# Shaping a minibinder for the RNA polymerase subunit RPABC1

The surface this binder covers combines a lysine- and arginine-bearing helix near the target's N terminus with a neighboring patch of hydrophobic and charged side chains. It belongs to eumetazoan RPABC1, a subunit shared by DNA-directed RNA polymerases I, II and III. The binder has 78 residues and meets it with two helices.

Target sequence: MNDEAECKKLWRVRCTIMQMCHDRGYIVTQKELEETFEEFKEKFGDKPSEKQPARSDLNVLVAHKDDATDLFVFFLDEDKAGTKDIRTIFRQMQEKNVFKAIIVLKNTITPQAKCIVAEMAPKYTVEYFHDLELLINVTDHELVPEHVLMKPEEQTELLNRYKMKENELMRILANDPVARYYGLKKGQVVKIIRKSETAGRYITYRLVV

Starting binder: ARIKQIELQQAIDESQDRLAFLNLLLRIVRRELRDVSRTDKDRDEYTFLEEIERQIEKRIRKTERDIERLIRQIRSLA

Predicted complex (target, then binder):
């Protein structure tokens, strides 16, 4: 892939990351959400083969609007993320008192590196996405309805109102692409809002499993 | 042995989920390619989308091979 195509790929991936952060409730400016390809090249460079930008130049740190908790997004330079790379990320998170991160992978992550991430849970929450998974924001696709994470109190009210148990809800896998986009965890409930040609809108609920 | 079976089954499940996501991405990219081709206005966008289509197809084939390999490994433990 030449520098122009690689640069455009990086731009699209970072655009999806900024949209994802915004949709998860993190503070992202309108200018950051609407960054054009030309603006991206002016800010970061147009020669990724010469590390202008390096992937790590694209890193993002954002605060959540509700509780000011931070999310760190790391764009790894290495093709294969190993244990050394993951330990470096955790060191950076510890230095900034950040407990949530997303790692944007160029290629793969080793099983040993995944193991380290799992061992640091639940204090540290780390998610992974490959570049290709972020080239297009799948939640903007017309076939994907709106998903809204329910707060625990709203979830309790829903179950009480309909006299239902959690296991009586329809389900969505935690590994579903939309569940991953929103960072949903097992036990959470997502409200799905669909447009109906006859009723205007209808709402369904799914338990993350 | 039982721990290895669980780890292999988890790897299979993860690879199947990745494959489903890649197929969704491929459908979306192919639709965008058809839309750009119909208008015939942006050669650079068409070329970029073709390259992305190739990368997705390559990753799909790799993921399919990984799933086949993992299935053989878990069956060899039975």
């Amino acid at each position: 892939m030449n520098d122009e195509a690689e640069c455009k790929k990086l731009w699209r991936v970072r655009c999806t990351i900024m949209q994802m952060c915004h949709d998860r409730g993190y503070i992202v400016t309108q200018k950051e959400l609407e960054e054009t390809f030309e603006e991206f090249k002016e800010k970061f460079g147009d020669k990724p083969s010469e590390k202008q930008p390096a992937r790590s130049d694209l890193n993002v740190l954002v605060a959540h609007k509700d509780d000011a908790t931070d999310l760190f997004v790391f764009f790894l330079d290495e093709d294969k993320a190993g244990t050394k790379d993951i330990r470096t990320i955790f060191r950076q998170m510890q230095e900034k008192n950040v407990f949530k991160a997303i790692i944007v992978l160029k290629n793969t992550i080793t099983p040993q590196a995944k193991c380290i991430v799992a061992e640091m849970a639940p204090k540290y929450t780390v998610e992974y996405f490959h570049d290709l998974e972020l080239l297009i924001n799948v939640t903007d696709h017309e076939l994907v309805p709106e998903h809204v994470l329910m707060k625990p109190e709203e979830q309790t009210e829903l179950l009480n109102r309909y006299k239902m148990k959690e296991n009586e809800l329809m389900r969505i896998l935690a590994n579903d692409p939309v569940a991953r986009y929103y960072g949903l965890k097992k036990g959470q409930v997502v409200k799905i809002i669909r447009k109906s040609e006859t009723a205007g809108r209808y709402i369904t609920y799914r338990l993350v499993v | 042995a039982r721990i290895k079976q669980i780890e292999l089954q988890q790897a299979i499940d993860e690879s199947q989920d990745r494959l489903a996501f890649l197929n969704l991405l491929l459908r979306i990219v192919r639709r965008e390619l058809r839309d750009v081709s119909r208008t015939d206005k942006d050669r650079d966008e068409y070329t970029f989308l073709e390259e992305i289509e190739r990368q997705i197809e390559k990753r799909i084939r790799k993921t399919e091979r990984d799933i086949e390999r993992l299935i053989r490994q878990i069956r060899s433990l039975a």

All structures and binding effects here are computed, not measured. Each round makes substitutions in the incumbent, the best binder so far.

Round 1. Will the target be bound less tightly after L25→F and E45→Q? L25, on the binder's first helix, rests against target E133, while E45, on the second, forms salt bridges with target K8 and R12. Result: yes, less tightly, by prediction. The variant has no reliable placement. Added bulk or lost charge pairing could be responsible.

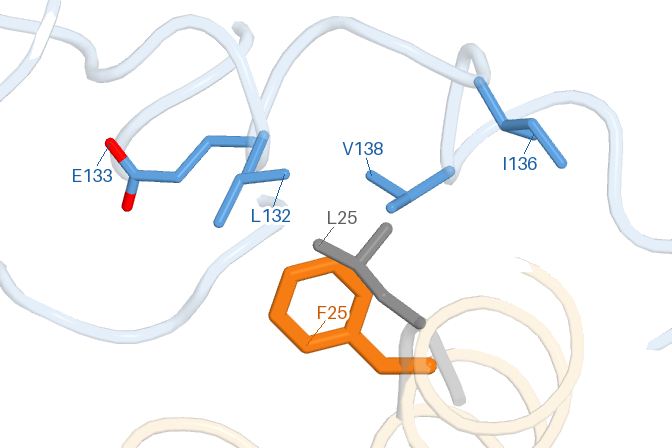
L25→F near target L132, E133, I136 and V138, with the old side chain gray, the new one orange and target residues blue. Here and below, any dashes link polar atoms that lie close in one sampled model; the discussion ignores those that don't recur across predictions.

Round 2. Is the interaction likely to be reinforced by F48→L, I52→L and R59→G? Along the second helix, F48 lies against target A5, K8, K9 and R12, and I52 meets target L135. R59 touches target L132 and hydrogen-bonds to target N107. Result: no, it is predicted to be undermined. No convincing complex emerges, perhaps because too much contact surface disappears at once.

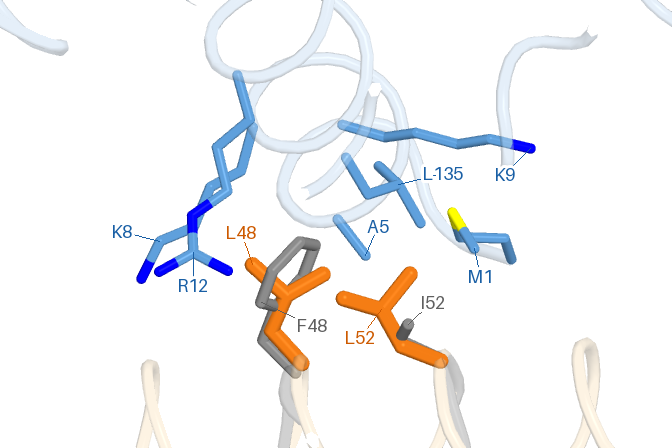
F48→L and I52→L, overlaid on the earlier pose, with target M1, K8, K9, R12 and L135.

Round 3. Does the binder do better with E45→D and F48→I? Both original residues engage target K8 and R12. Result: no, modelled binding is worse. The binder's position becomes uncertain. Aspartate keeps the charge and isoleucine stays hydrophobic, so reach or shape may matter here.

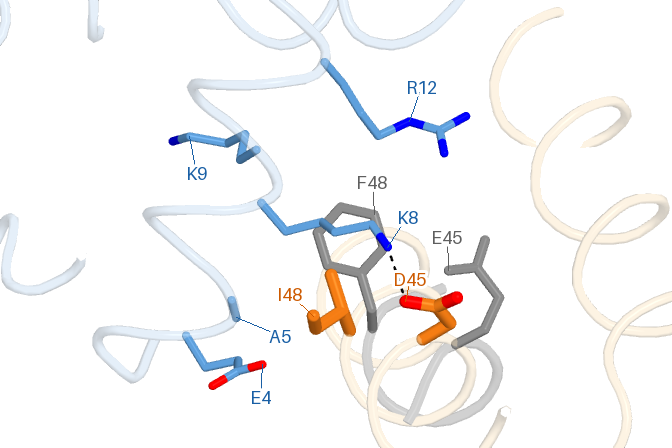
F48→I and E45→D beside target A5, K8, K9 and R12.

Round 4. Do R18→Q, L25→G and R59→L hurt or help? First-helix R18 sits near the similarly charged target K114, L25 contacts target E133, and R59 engages target N107 and L132. Result: they help predicted binding greatly, and this becomes the incumbent. Q18 meets target E133, G25 grazes target I136 and V138, and L59 lies against target H130 and L132. Binder A20, F21 and L22 gain contacts with target P177, F129 and L132 respectively, though binder D17 loses its hydrogen bond to target N175. Less repulsion and bulk may let the first helix settle in, but the credit cannot be divided.

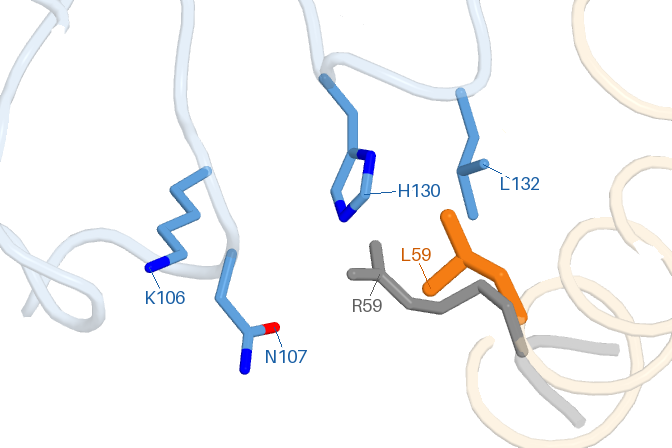
R59→L among target K106, N107, H130 and L132.

Round 5. Would a Q55→W variant outcompete the incumbent? Second-helix Q55 hydrogen-bonds to target K9 and touches target L132. Result: no, it is expected to lose. Tryptophan reaches target M1, K9, H130, D131 and L132, but the hydrogen bond goes and the binder shifts. Binder A20 leaves target P177, and F21 trades target F129 and V138 for H130 and L132. The large ring seems to disturb the fit elsewhere.

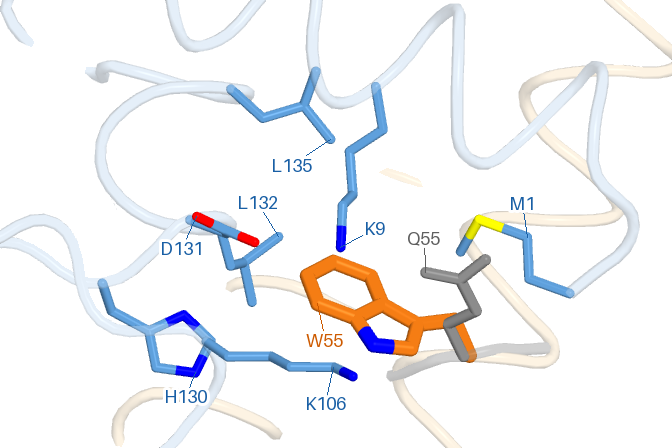
Q55→W, with the old binder overlaid on the new pose, near target M1, K9, H130, D131 and L132.

Round 6. Is an L24→A variant going to bind worse? First-helix L24 contacts target V138 and P177. Result: no, about equally in the prediction, and the incumbent stays. Alanine keeps both contacts, although binder I28 loses target H141. Leucine's extra length appears dispensable.

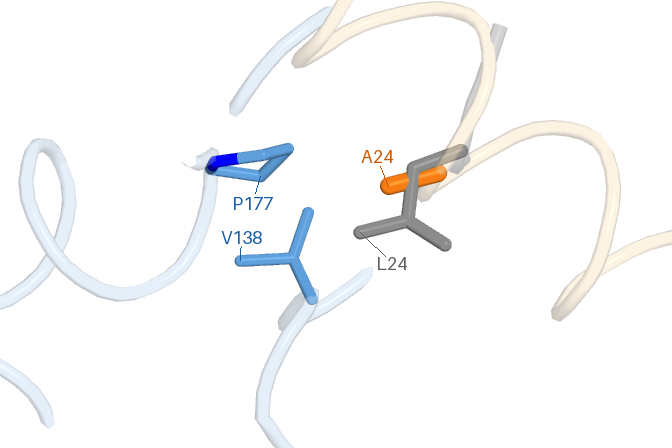
L24→A facing target V138 and P177.

Round 7. Will binding be less tight after I56→F and L59→Y? Both second-helix residues touch target L132, and L59 also meets target H130. Result: yes, far less tight, as computed. F56 adds target I136, and Y59 adds hydrogen bonds to target N107, while binder L22 loses target E133. The contacts mostly grow, so they do not explain the drop.

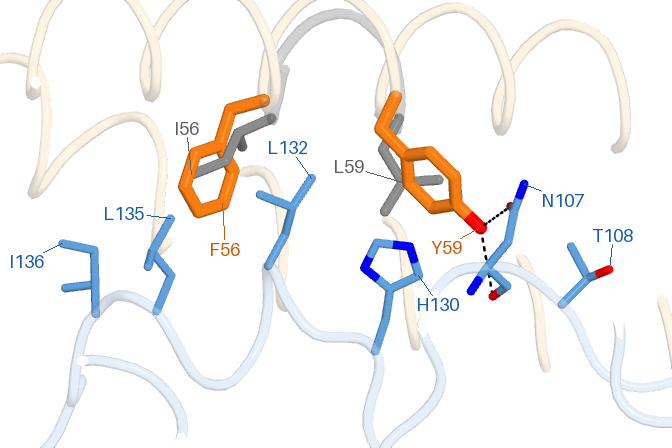
L59→Y and I56→F with target N107, H130, L132 and I136.

Round 8. Are R31→S, I52→W and Q55→L likely to reinforce the interaction? First-helix R31 skims target H141, I52 meets target L135, and Q55 engages target K9 and L132. Result: no, it is predicted to be severely undermined. No dependable arrangement is found. Crowding by tryptophan and loss of glutamine's hydrogen bond are both plausible causes.

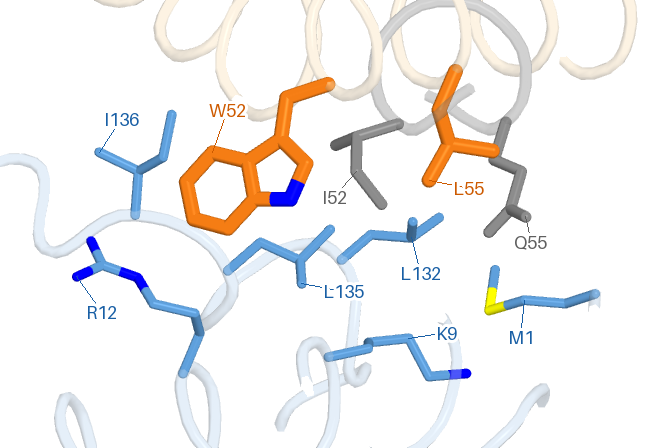
I52→W and Q55→L near target K9, L132, L135 and I136.

Round 9. Does the binder bind better with I52→A alone? The isoleucine sits against target L135. Result: yes, modelled binding improves, and the substitution is carried forward. Alanine only brushes that leucine, and no new contact explains the gain. A smaller side chain may let the second helix sit more comfortably, which would fit the losses of the variants carrying leucine or tryptophan here.

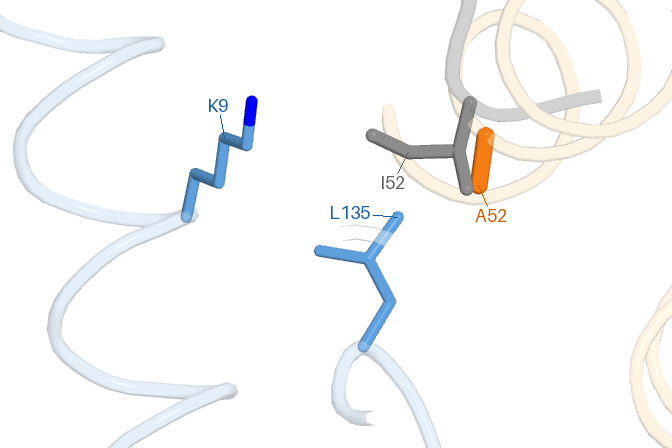
I52→A beside target K9 and L135.

Round 10. Does A20→V hurt or help? A20, on the first helix, rests on target P177. Result: it hurts predicted binding. Valine still touches the proline, but binder F21 loses target Y181. Its branched side chain may be awkward in this space, and valine also favors helices less than alanine does.

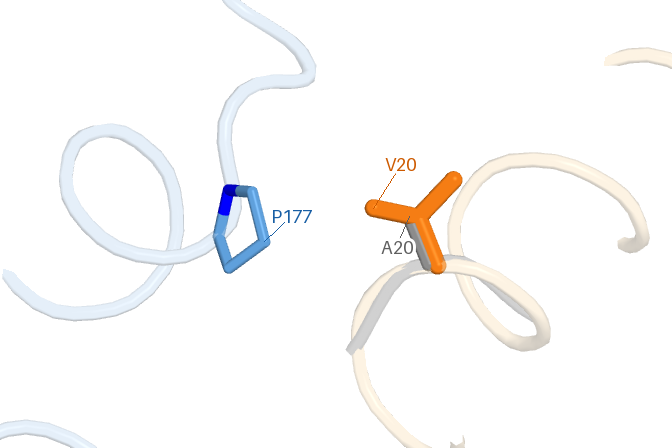
A20→V against target P177.

Round 11. Would a variant with Q18→R and F48→L outcompete the incumbent? Q18 lightly contacts target H130, E133 and R180, while F48 lies across target K8, R12 and L135. Result: no, it is expected to lose heavily. Its placement is unresolved. Arginine may restore repulsion with target K114, and leucine lacks the ring's broad face.

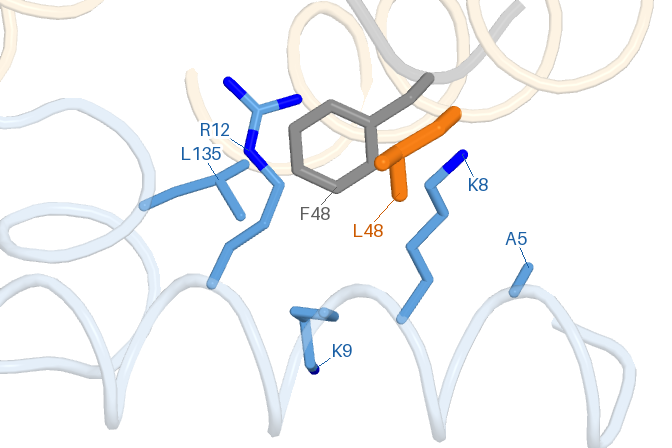
F48→L with target A5, K8, K9, R12 and L135.

Round 12. Is a variant with Q18→M and Q55→V going to bind worse? Q18 lies at the fringe of target H130, E133 and R180, and Q55 touches target L132. Result: yes, much worse by prediction. There is no trustworthy complex to inspect, but hydrophobic replacements may suit one or both of these partly polar sites poorly.

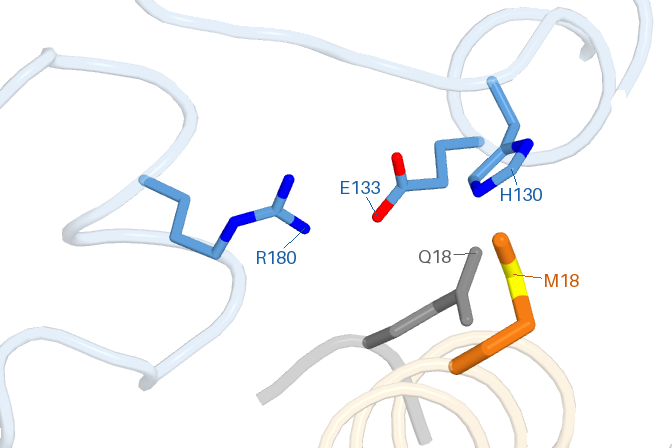
Q18→M near target H130, E133 and R180.

Round 13. Will the target be held less tightly after Q18→S, D44→E and Q55→N? The glutamines sit as in the previous round, and second-helix D44 just reaches target K8. Result: yes, less tightly, as modelled. S18 hydrogen-bonds to target E133 and N55 keeps target L132, but E44 approaches the negative target E4. That repulsion may outweigh the new bond, though either shortened side chain could contribute.

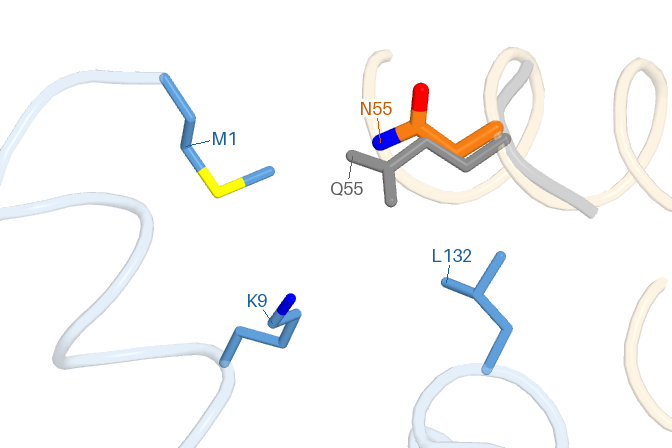
Q55→N beside target M1, K9 and L132.

Round 14. Is the interaction likely to be reinforced by D17→G and F21→M? On the first helix, D17 grazes target N175 and R180, while F21 contacts target F129, E133, V138, P177, R180 and Y181. Result: yes, reinforcement is predicted, making this the incumbent. M21 keeps target E133, V138 and P177. Backbone hydrogen bonds now link binder G17 to target R180 and binder D13 to target N175, while binder F48 and I56 gain target K9 and L132 respectively. Together, a small residue and a flexible one may allow a closer approach.

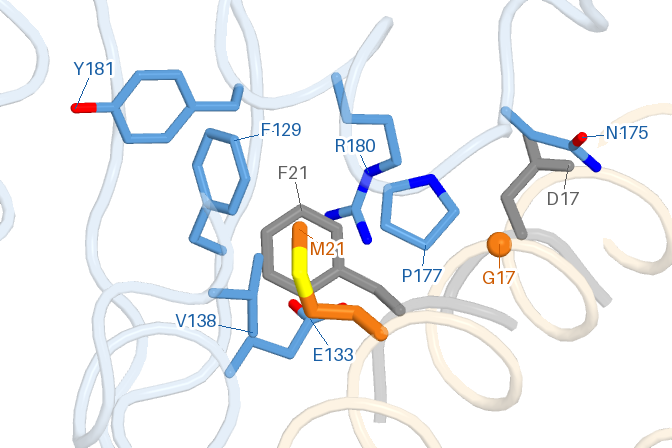
F21→M and D17→G with target E133, V138, N175, P177 and R180.

Round 15. Does the binder do better with D13→N? First-helix D13 has a backbone hydrogen bond with target N175. Result: no, computed binding is about the same, so the incumbent stays. The bond persists, and binder M21 gains target F129. A backbone interaction probably depends little on this side chain's charge.

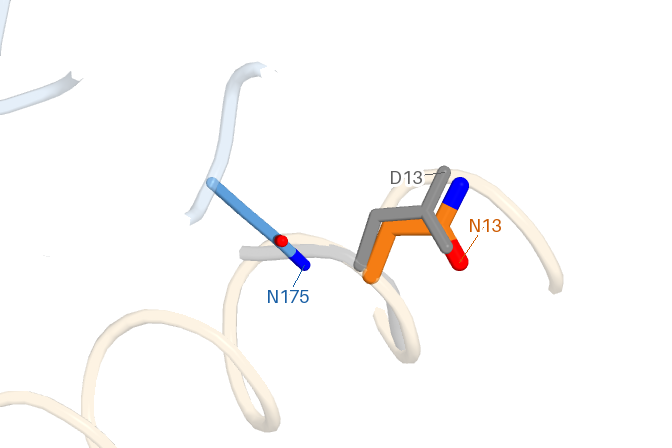
D13→N next to target N175.

Round 16. Do Q9→E, E14→D and A20→G hurt or help? On the first helix, Q9 has no consistent partner, E14 forms a salt bridge with target K114, and A20 meets target P177. Result: neither, by prediction, and none is kept. E9 remains free, D14 preserves the bridge, G20 scarcely reaches the proline, and binder M21 gains target F129. This charge pair seems to tolerate a shorter acid.

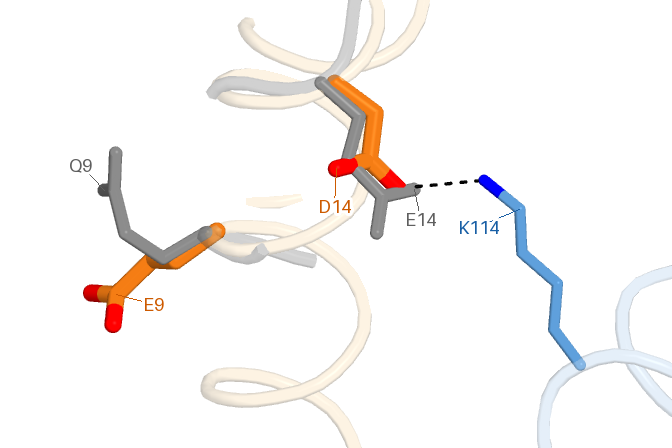
E14→D and Q9→E, shown with target K114.

Round 17. Would a variant with E45→Q, E51→I and I56→A outcompete the incumbent? On the second helix, E45 pairs with target K8 and R12, E51 touches target M1, and I56 meets target L132. Result: no, it is expected to lose. Q45 offers only a hydrogen bond to target K8, I51 keeps its contact, and A56 nearly loses its own. Binder G17's bond to target R180 also disappears. Lost salt bridges and thinner packing are plausible causes.

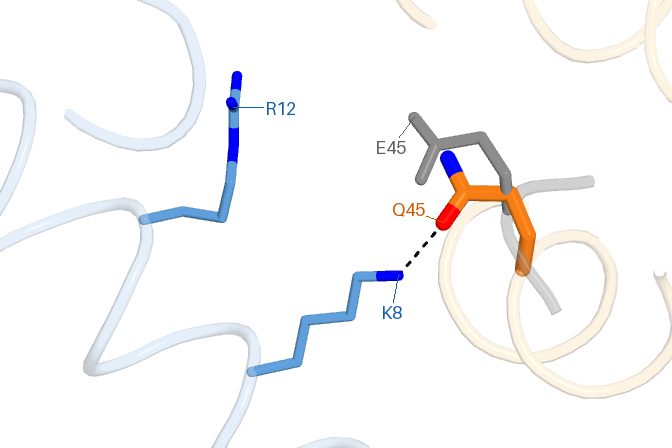
E45→Q facing target K8 and R12.

The best design is the one from round 14, predicted to bind far better than the start. It carries D17→G, R18→Q, F21→M, L25→G, I52→A and R59→L.

Final binder: ARIKQIELQQAIDESQGQLAMLNLGLRIVRRELRDVSRTDKDRDEYTFLEEAERQIEKLIRKTERDIERLIRQIRSLA

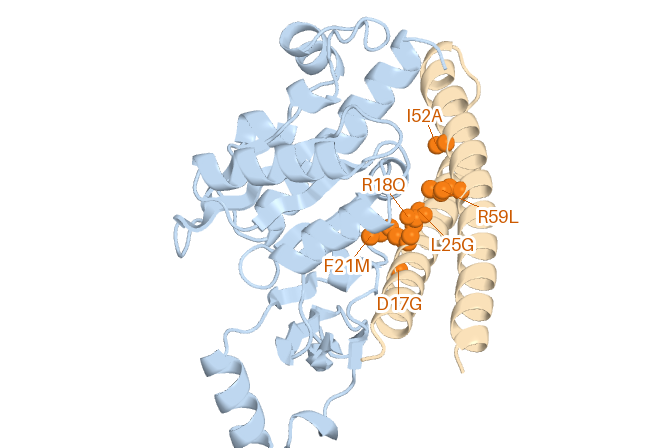
The final complex, with the target pale blue, the binder pale orange and side chains that differ from the start as orange spheres.

On the first helix, the predictions favor a close fit: glycine at 17 and 25, a small residue at 20, glutamine at 18 and methionine at 21, although the substitutions among these arrive in groups. Binder M21, L22, L24, I28 and V29 cover the patch around target L132, I136, V138 and P177, and an acid at 14 pairs with target K114.

On the second helix, they favor glutamate at 45 and phenylalanine at 48 against target K8 and R12, and alanine at 52 opposite target L135. Binder Q55, I56 and L59 gather around target L132. They disfavor valine at 20 and tryptophan at 55, each tested alone. Grouped substitutions also suggest avoiding large aromatics at 52, 56 and 59, and like charges near target K114 or E4.